User: What is the target?

Model: It is a VRR-NUC domain-containing protein from Candidatus Colwellbacteria, or possibly one domain of it. The binder is a nanobody. All structures and binding outcomes here are computed, and none comes from an assay.

User: Here are the sequences, each numbered sequentially rather than by an antibody scheme.

Target: MNVQDTRSPVGYMDEKFFAHPLEKRMAVMLDRKGIGYRYRVPVHVIRDGEERETEIDFILFSPIYVRGYGLVKYIEMKNKMSKSARQQQVLLKDNGYVTLIVTAKLMEVFEKNGFLERRKVPTPVAD

Starting nanobody: QVQLVESGGGLVQPGRSLRLSCAASGYTLWLHAVAWYRQAPGKQRELVASILFGGRTGYADSVKGRFTISRDNGKNTVYLQMNSLKPEDTAVYYCNVGVRQYWGQGTQVTVSS

This is the structural model for those sequences.
């Protein structure tokens, strides 16, 4: 249950600079719902046999069920879908970061129609 | 939790081969990037070989053509076949999952006459 100490959010969003208005809208929505996250998180990936550093806009402390998209932990904000956004998503997925890309259009859908899905309680799976 | 156990290291003469294994529990290896790193005394840890979610592999220039990374999804294990070993390959080899996230304890490879 314990959150990662060294990667906990620094401060609260009222004091944080958000690089893009769409990212601020997401942060507001997460805060209203009591969902903890880290913002603009450096991560390491491997591309073409070389280690590289890149960034994920939001990494949630725990995965949540997002309406229409299932279990989500990693979120990327883009004004619209593009080839570079899809390429970044593939790179991240190859490295184990399955991201949900939230475009401006999808953000409007979440704000109007709801973001969270009712949580399903799975049957415990023996590890 | 995630546990990674490396094995297969040892002392060998130059030109010989070794096969390293990285077995995981509590984690499904093929869903993530898995890599071998090595660290020689007094040097920084370096990426040696990687295998990504889709099976794409990558190698450091110093080992390309000599080392082969592979995986067995049924055994949840990743391998490093090291051929034509050189004294410069002497290091502790580490299995890594999730790029710097989870590390094994390492296995020593020593290549010496």
């Amino acid at each position: 249950m314990n959150v990662q100490d060294t990667r906990s959010p620094v401060g609260y969003m009222d004091e944080k600079f958000f690089a893009h208005p769409l990212e601020k809208r997401m942060a507001v929505m997460l805060d209203r719902k009591g969902i903890g996250y880290r913002y603009r998180v450096p991560v390491h990936v491997i591309r073409d046999g070389e280690e590289r550093e890149t960034e994920i806009d939001f990494i949630l402390f725990s995965p949540i069920y997002v309406r229409g998209y299932g279990l989500v932990k990693y979120i990327e904000m883009k004004n619209k879908m593009s080839k570079s956004a899809r390429q970044q998503q593939v790179l991240l997925k190859d490295n184990g970061y399955v991201t949900l890309i939230v475009t401006a259009k999808l953000m409007e859908v979440f704000e109007k129609n709801g973001f969270l899905e009712r949580r399903k309680v799975p049957t415990p799976v023996a590890d | 939790q995630v546990q990674l156990v490396e094995s297969g290291g040892g002392l060998v003469q130059p030109g010989r081969s070794l096969r390293l294994s990285c077995a995981a529990s509590g984690y499904t290896l093929w869903l993530h990037a898995v890599a071998w790193y090595r660290q020689a005394p007094g040097k920084q840890r370096e990426l040696v070989a990687s295998i990504l979610f889709g099976g794409r592999t990558g190698y450091a220039d110093s080992v390309k053509g000599r080392f082969t990374i592979s995986r067995d999804n049924g055994k949840n294990t990743v391998y490093l076949q090291m051929n034509s070993l050189k004294p410069e390959d002497t290091a502790v080899y580490y299995c890594n999952v999730g790029v710097r996230q989870y590390w094994g304890q390492g296995t020593q490879v020593t290549v010496s006459s």

Where is the site?

Model: It spans the target's strand residues His44, Val45, Ile46, Glu50 and Glu51, helical residues Lys93 to Asn95, and a loop carrying Gly96 and Tyr97. The nanobody starts out meeting it with all three CDR loops and framework residues Tyr37 and Leu47.

User: What happens if the binder's Ala33 goes to Phe and Phe53 to Pro?

Model: The design is predicted to bind much more weakly. In CDR1, Ala33 rests against the target's Asn95, while Phe53 in CDR2 touches Lys93 and forms a backbone hydrogen bond with Asp94. The mutant has no reliable placement. Added bulk at 33 or proline's constrained backbone could be responsible.

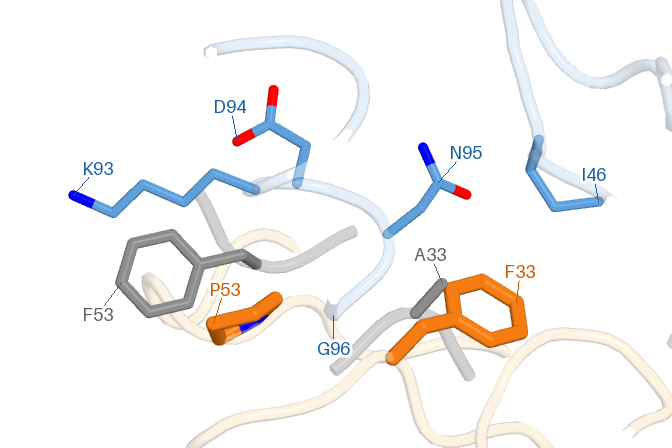
Ala33 to Phe and Phe53 to Pro near target Lys93, Asp94 and Asn95, with old side chains gray, new ones orange and target residues blue. In every panel, a dashed line is a polar contact in that particular model; some don't hold up in repeat predictions, and the text doesn't count them.

User: What about Leu52 to Pro and Tyr59 to Leu in CDR2, with Gly98 to Met in CDR3?

Model: That is a large predicted loss, with no dependable binding geometry. Leu52 lies against the target's Ile46 and Asp94, whereas Tyr59 and Gly98 only graze Gly49 and Tyr97, respectively. Proline may distort CDR2, though the mutations cannot be separated.

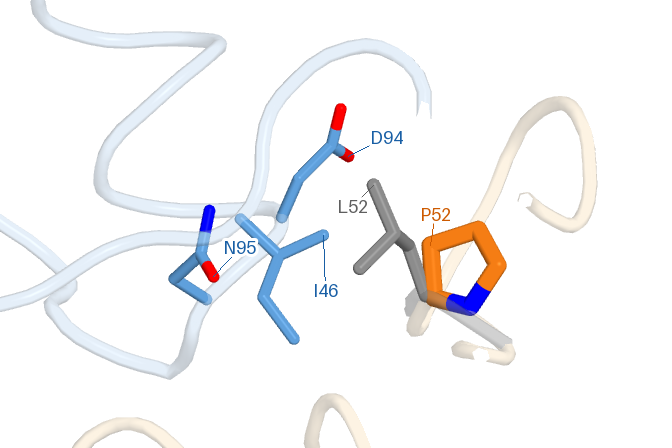
Leu52 to Pro, overlaid on the earlier pose, near target Ile46, Asp94 and Asn95.

User: And Val99 to Leu alone?

Model: It is expected to reduce affinity sharply. Val99 in CDR3 nestles against the target's His44, Val45, Ile46 and Glu51, and with leucine the model finds no convincing complex. Both are hydrophobic, so the longer shape probably fits this arrangement poorly.

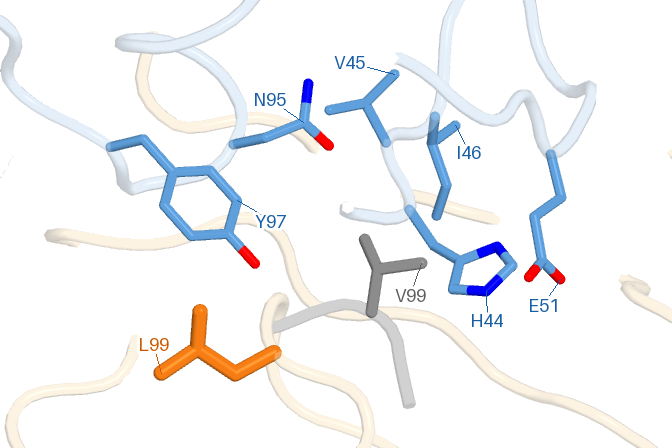
Val99 to Leu, overlaid on the earlier pose, near target His44, Val45, Ile46 and Glu51.

User: How do Val99 to Met, Arg100 to Tyr and Gln101 to Val fare?

Model: Predicted binding is far weaker, and the placement becomes uncertain. Besides altering Val99, this CDR3 design removes Arg100, which hydrogen-bonds to the target's His44 and forms a salt bridge with Glu51, and Gln101, which hydrogen-bonds to Tyr97. Tyrosine lacks the charge, and valine has no polar side chain.

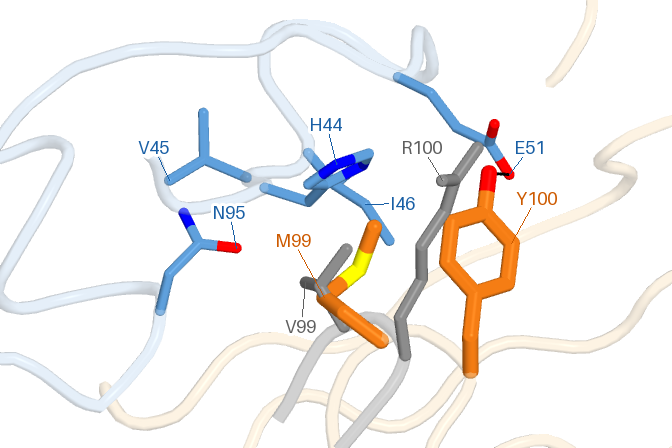
Val99 to Met and Arg100 to Tyr near target His44, Ile46 and Glu51.

User: What about Leu52 to Phe with Arg100 to Gly?

Model: The pair is expected to reduce affinity greatly, leaving no trustworthy pose. Phenylalanine may crowd the target's Ile46 and Asp94, where leucine sits, and glycine cannot replace arginine's salt bridge to Glu51.

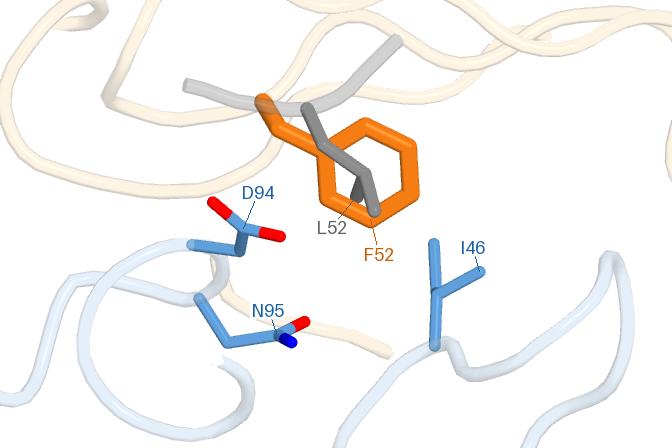
Leu52 to Phe near target Ile46, Asp94 and Asn95.

User: And Ser50 to Arg with Arg100 to Gly?

Model: This is another large predicted loss without a settled complex. Little Ser50 in CDR2 lies against the target's hydrophobic Ile46, plausibly an awkward place for a long, charged side chain. Arg100 is removed too, so the cause is ambiguous.

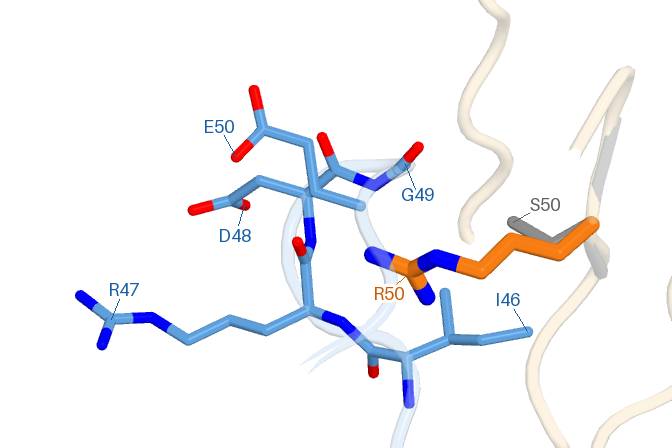
Ser50 to Arg, overlaid on the earlier pose, near target Ile46, Arg47 and Glu50.

User: What do Ala35 to His, Val99 to Ala and Arg100 to Lys do?

Model: The design is predicted to bind far more weakly, with no clear docking position. Ala35 in CDR1 only skims the target's Ile46, and histidine may not fit there. Alanine at 99 offers the strand less surface, while lysine keeps arginine's charge but not its hydrogen-bonding geometry.

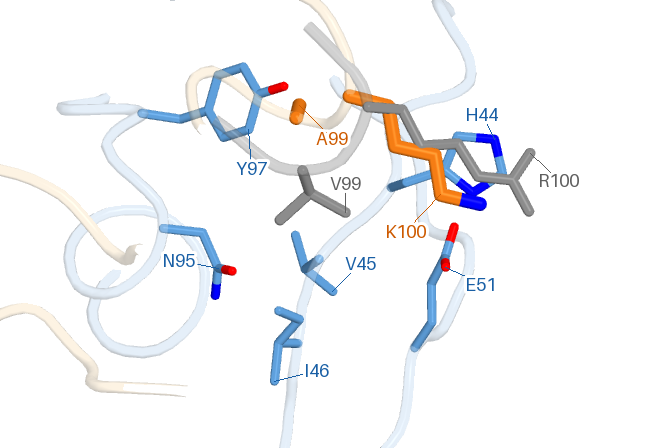
Val99 to Ala and Arg100 to Lys, overlaid on the earlier pose, near target His44 and Glu51.

User: How about His32 to Gln, Val99 to Ala and Arg100 to Ile?

Model: Expected affinity falls steeply, and no pose is credible. His32 in CDR1 merely brushes the target's Asp94 and Gly96, so losing the CDR3 packing and salt bridge seems the likelier cause. The starting nanobody remains the running best.

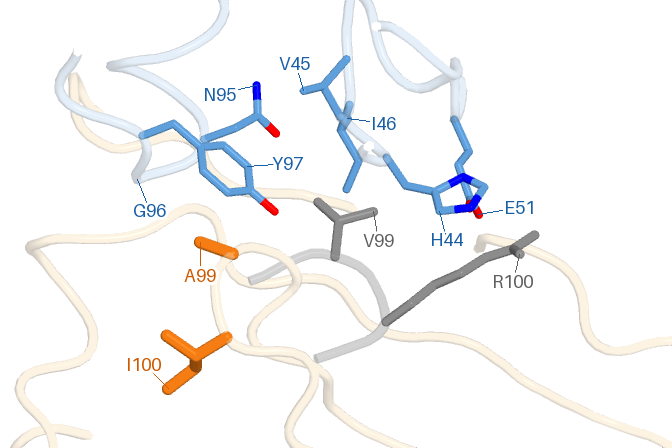
Val99 to Ala and Arg100 to Ile, overlaid on the earlier pose, near target His44, Ile46 and Glu51.

User: What about Leu52 to Thr, Phe53 to Val and Gly98 to Ile?

Model: These are expected to enhance affinity, and the design becomes the running best. Thr52 keeps leucine's packing on the target's Ile46 and Asp94 and adds a hydrogen bond to Asp94. Val53 retains the backbone bond to Asp94 but trades Lys93 for Asn95. The binder's Gly54 also gains a backbone hydrogen bond to Asp94.

The pose shifts. Ile98 now covers the target's His44, Val45 and Ile46, Val99 leaves His44 and Val45 and meets Tyr97, and the binder's Leu47 comes off Ile46. Polar groups for the aspartate and a branched hydrocarbon for the strand plausibly suit this site, but no single mutation can take the credit.

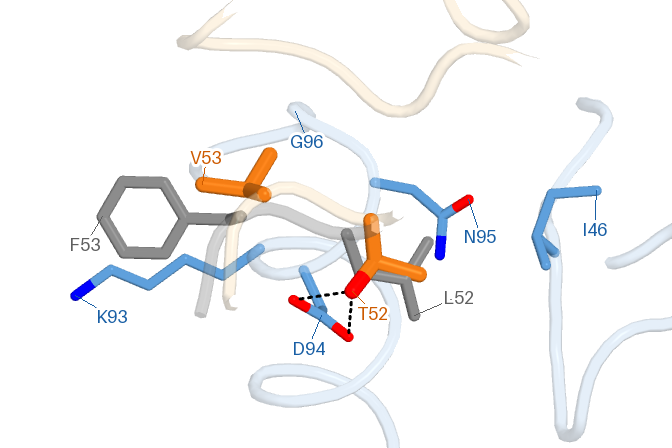
Leu52 to Thr and Phe53 to Val near target Ile46, Lys93, Asp94 and Asn95.

User: On that background, what does Leu31 to Phe do?

Model: Predicted affinity is essentially unchanged, so the running best stays. Leucine at this CDR1 position grazes the target's Gly96, and phenylalanine grazes Asn95 as well, while Thr52 loses its packing on Ile46. The ring seems too peripheral to help.

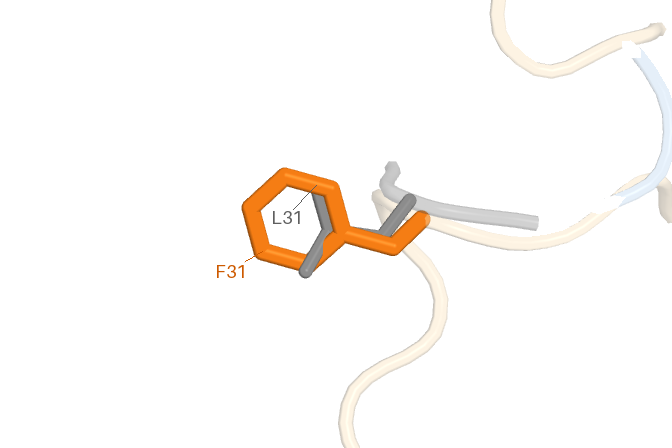
Leu31 to Phe, with no target residue close enough to be drawn.

User: And Ser50 to Arg with Gly54 to Ala?

Model: The predicted loss is large, and the nanobody cannot be placed reliably. Arginine again replaces a small residue against the target's Ile46. Alanine may also disfavor the backbone shape that lets Gly54 bond to Asp94.

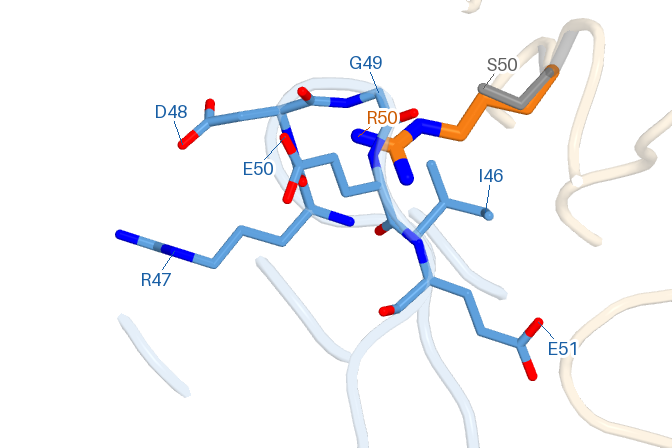
Ser50 to Arg, overlaid on the earlier pose, near target Ile46, Glu50 and Glu51.

User: What about Val53 to Met, Gly54 to Trp and Gly58 to Pro?

Model: This design is predicted to bind much more weakly, with no well-defined complex. Val53 and Gly54 both bond to the target's Asp94 through their backbones, while Gly58 just reaches Gly49. Replacing the flexible glycines may reshape CDR2 and disturb those bonds.

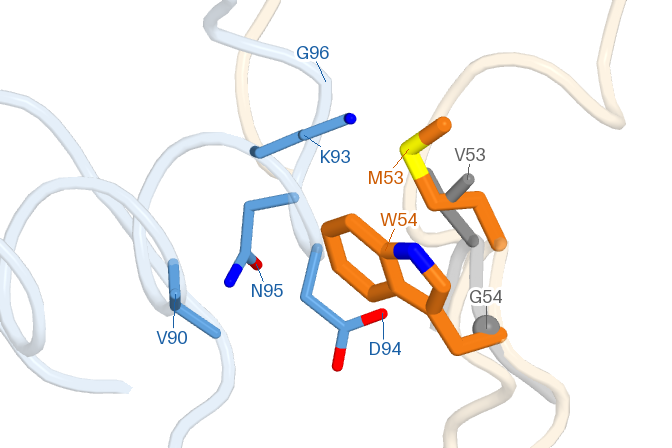
Val53 to Met and Gly54 to Trp, overlaid on the earlier pose, near target Lys93, Asp94 and Asn95.

User: How do Ser50 to Gly and Ile98 to Leu fare?

Model: They are expected to reduce affinity substantially, and the pose becomes unreliable. Both original residues touch the target's Ile46, with Ile98 also covering His44 and Val45. Glycine removes a side chain and leucine moves a branch, so either might spoil a close fit.

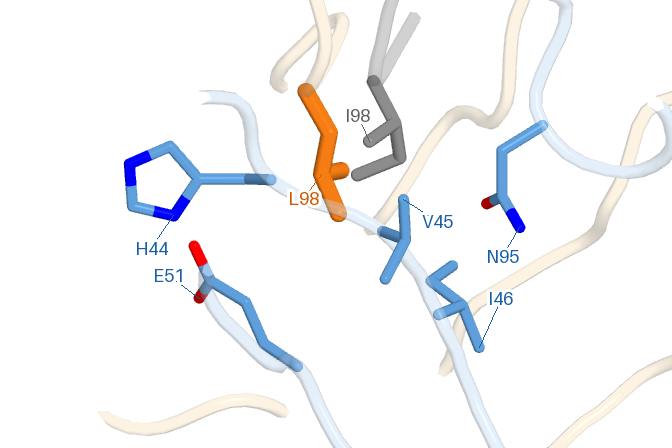
Ile98 to Leu near target His44, Val45 and Ile46.

User: And Gln101 to Trp?

Model: It is a large predicted gain, and it joins the running best. In the shifted pose, Gln101 in CDR3 lies against the target's His44. Tryptophan keeps that contact and extends to Glu51, so its broad ring probably covers more of the strand surface. As a lone mutation, it earns the credit.

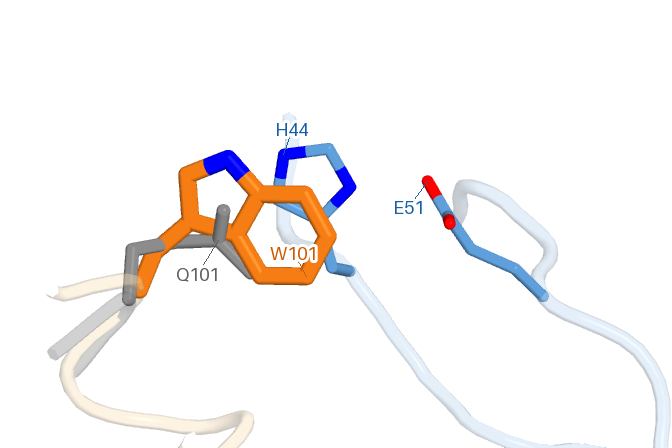
Gln101 to Trp near target His44 and Glu51.

User: What about Tyr27 to Arg with Thr52 to His?

Model: Predicted binding is much weaker. Tyr27 in CDR1 skims the target's Asp127, and arginine finds no stable partner. His52 still touches Ile46 and Asp94, hydrogen-bonding to the latter's backbone. However, Gly54 loses its bond to Asp94, Val53 leaves Asn95, and Ile98 leaves Val45. The larger ring may be nudging its neighbors out of place.

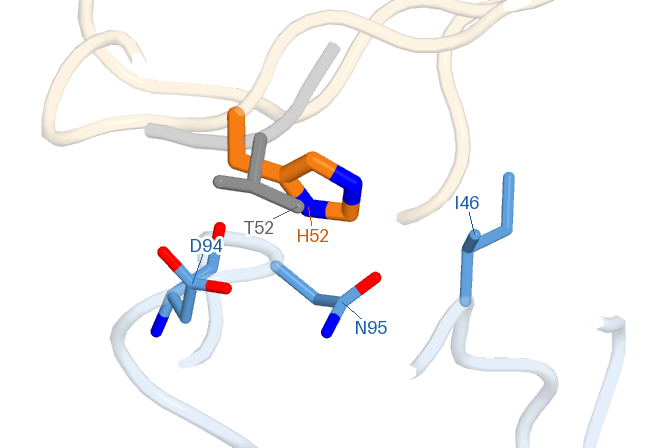
Thr52 to His near target Ile46, Asp94 and Asn95.

User: And Leu31 to Asp with His32 to Gln?

Model: The design is predicted to bind more tightly and becomes the running best. Beforehand, Leu31 and His32 rest on the target's terminal Ala126 and Asp127, respectively. Afterward, Asp31 only brushes Gly96, and Gln32 brushes Asn95 and Gly96. These light contacts do not explain the gain.

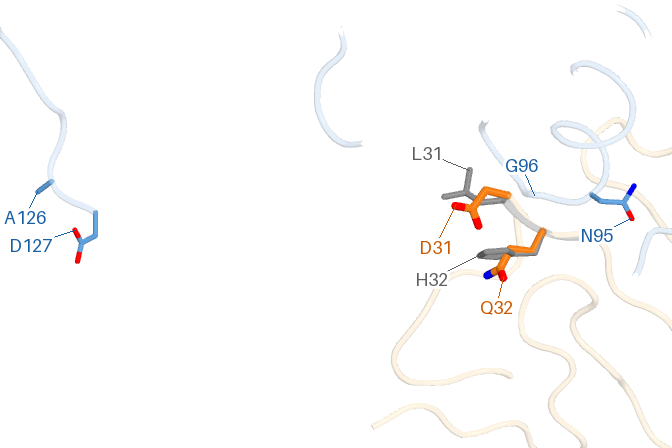
Leu31 to Asp and His32 to Gln near target Asn95, Gly96, Ala126 and Asp127.

User: What does Val99 to Ala do on this background?

Model: Expected affinity stays about level, and the running best keeps valine. Alanine touches the target's Gly96 and Tyr97, as valine does. The binder's Leu47 regains Ile46, but Ala33 loses a backbone bond to Asn95, Val53 leaves Asn95, and Trp101 leaves Glu51. Size at 99 may matter less now that Ile98 covers the strand, though the earlier alanine designs also carry other mutations.

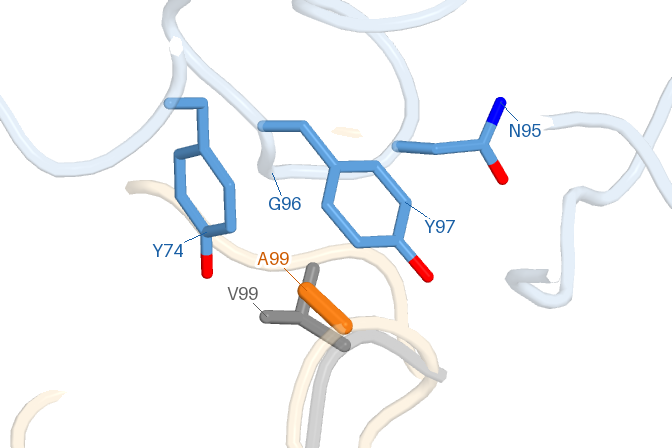
Val99 to Ala near target Tyr74, Gly96 and Tyr97.

User: Which design is best overall?

Model: It carries Leu31 to Asp, His32 to Gln, Leu52 to Thr, Phe53 to Val, Gly98 to Ile and Gln101 to Trp. It is predicted to bind far more tightly than the start, with a confidently modelled interface.

Its sequence is: QVQLVESGGGLVQPGRSLRLSCAASGYTLWDQAVAWYRQAPGKQRELVASITVGGRTGYADSVKGRFTISRDNGKNTVYLQMNSLKPEDTAVYYCNVIVRWYWGQGTQVTVSS

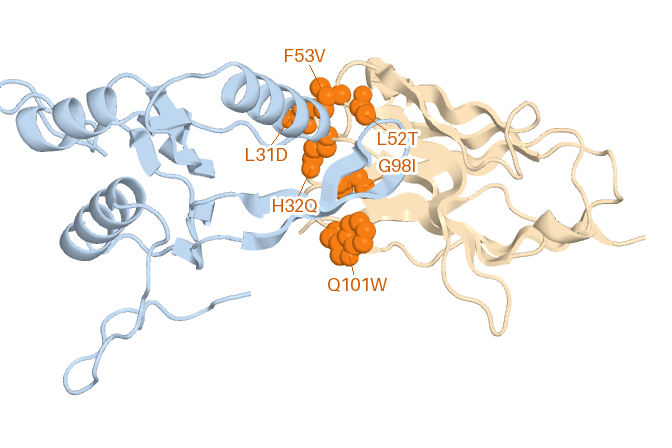
The final complex, with the target pale blue, the binder pale orange and side chains that differ from the start as orange spheres.

User: What does this target want from a binder?

Model: The predictions favor covering its strand with a branched hydrophobic residue, Ile98, and a broad aromatic one, Trp101, which also hydrogen-bonds to the target's His44 in the final model. The binder's Ser50 rests on Ile46, while its framework supplies Tyr37's hydrogen bond to Glu51 and Leu47's packing on Glu50.

At the target's helix, they favor compact residues that hydrogen-bond: Thr52 and the backbones of Val53 and Gly54 to Asp94, and the backbone of Ala33 to Asn95. Polar Asp31 and Gln32 are favored as a pair, and valine or alanine serves at 99 once the pose has shifted.

They argue against proline in CDR2, bulk at 33, 50, 52 or 54, and leucine at 98, although that evidence comes from combined mutations. In the starting pose, they also disfavor lengthening Val99 or replacing Arg100.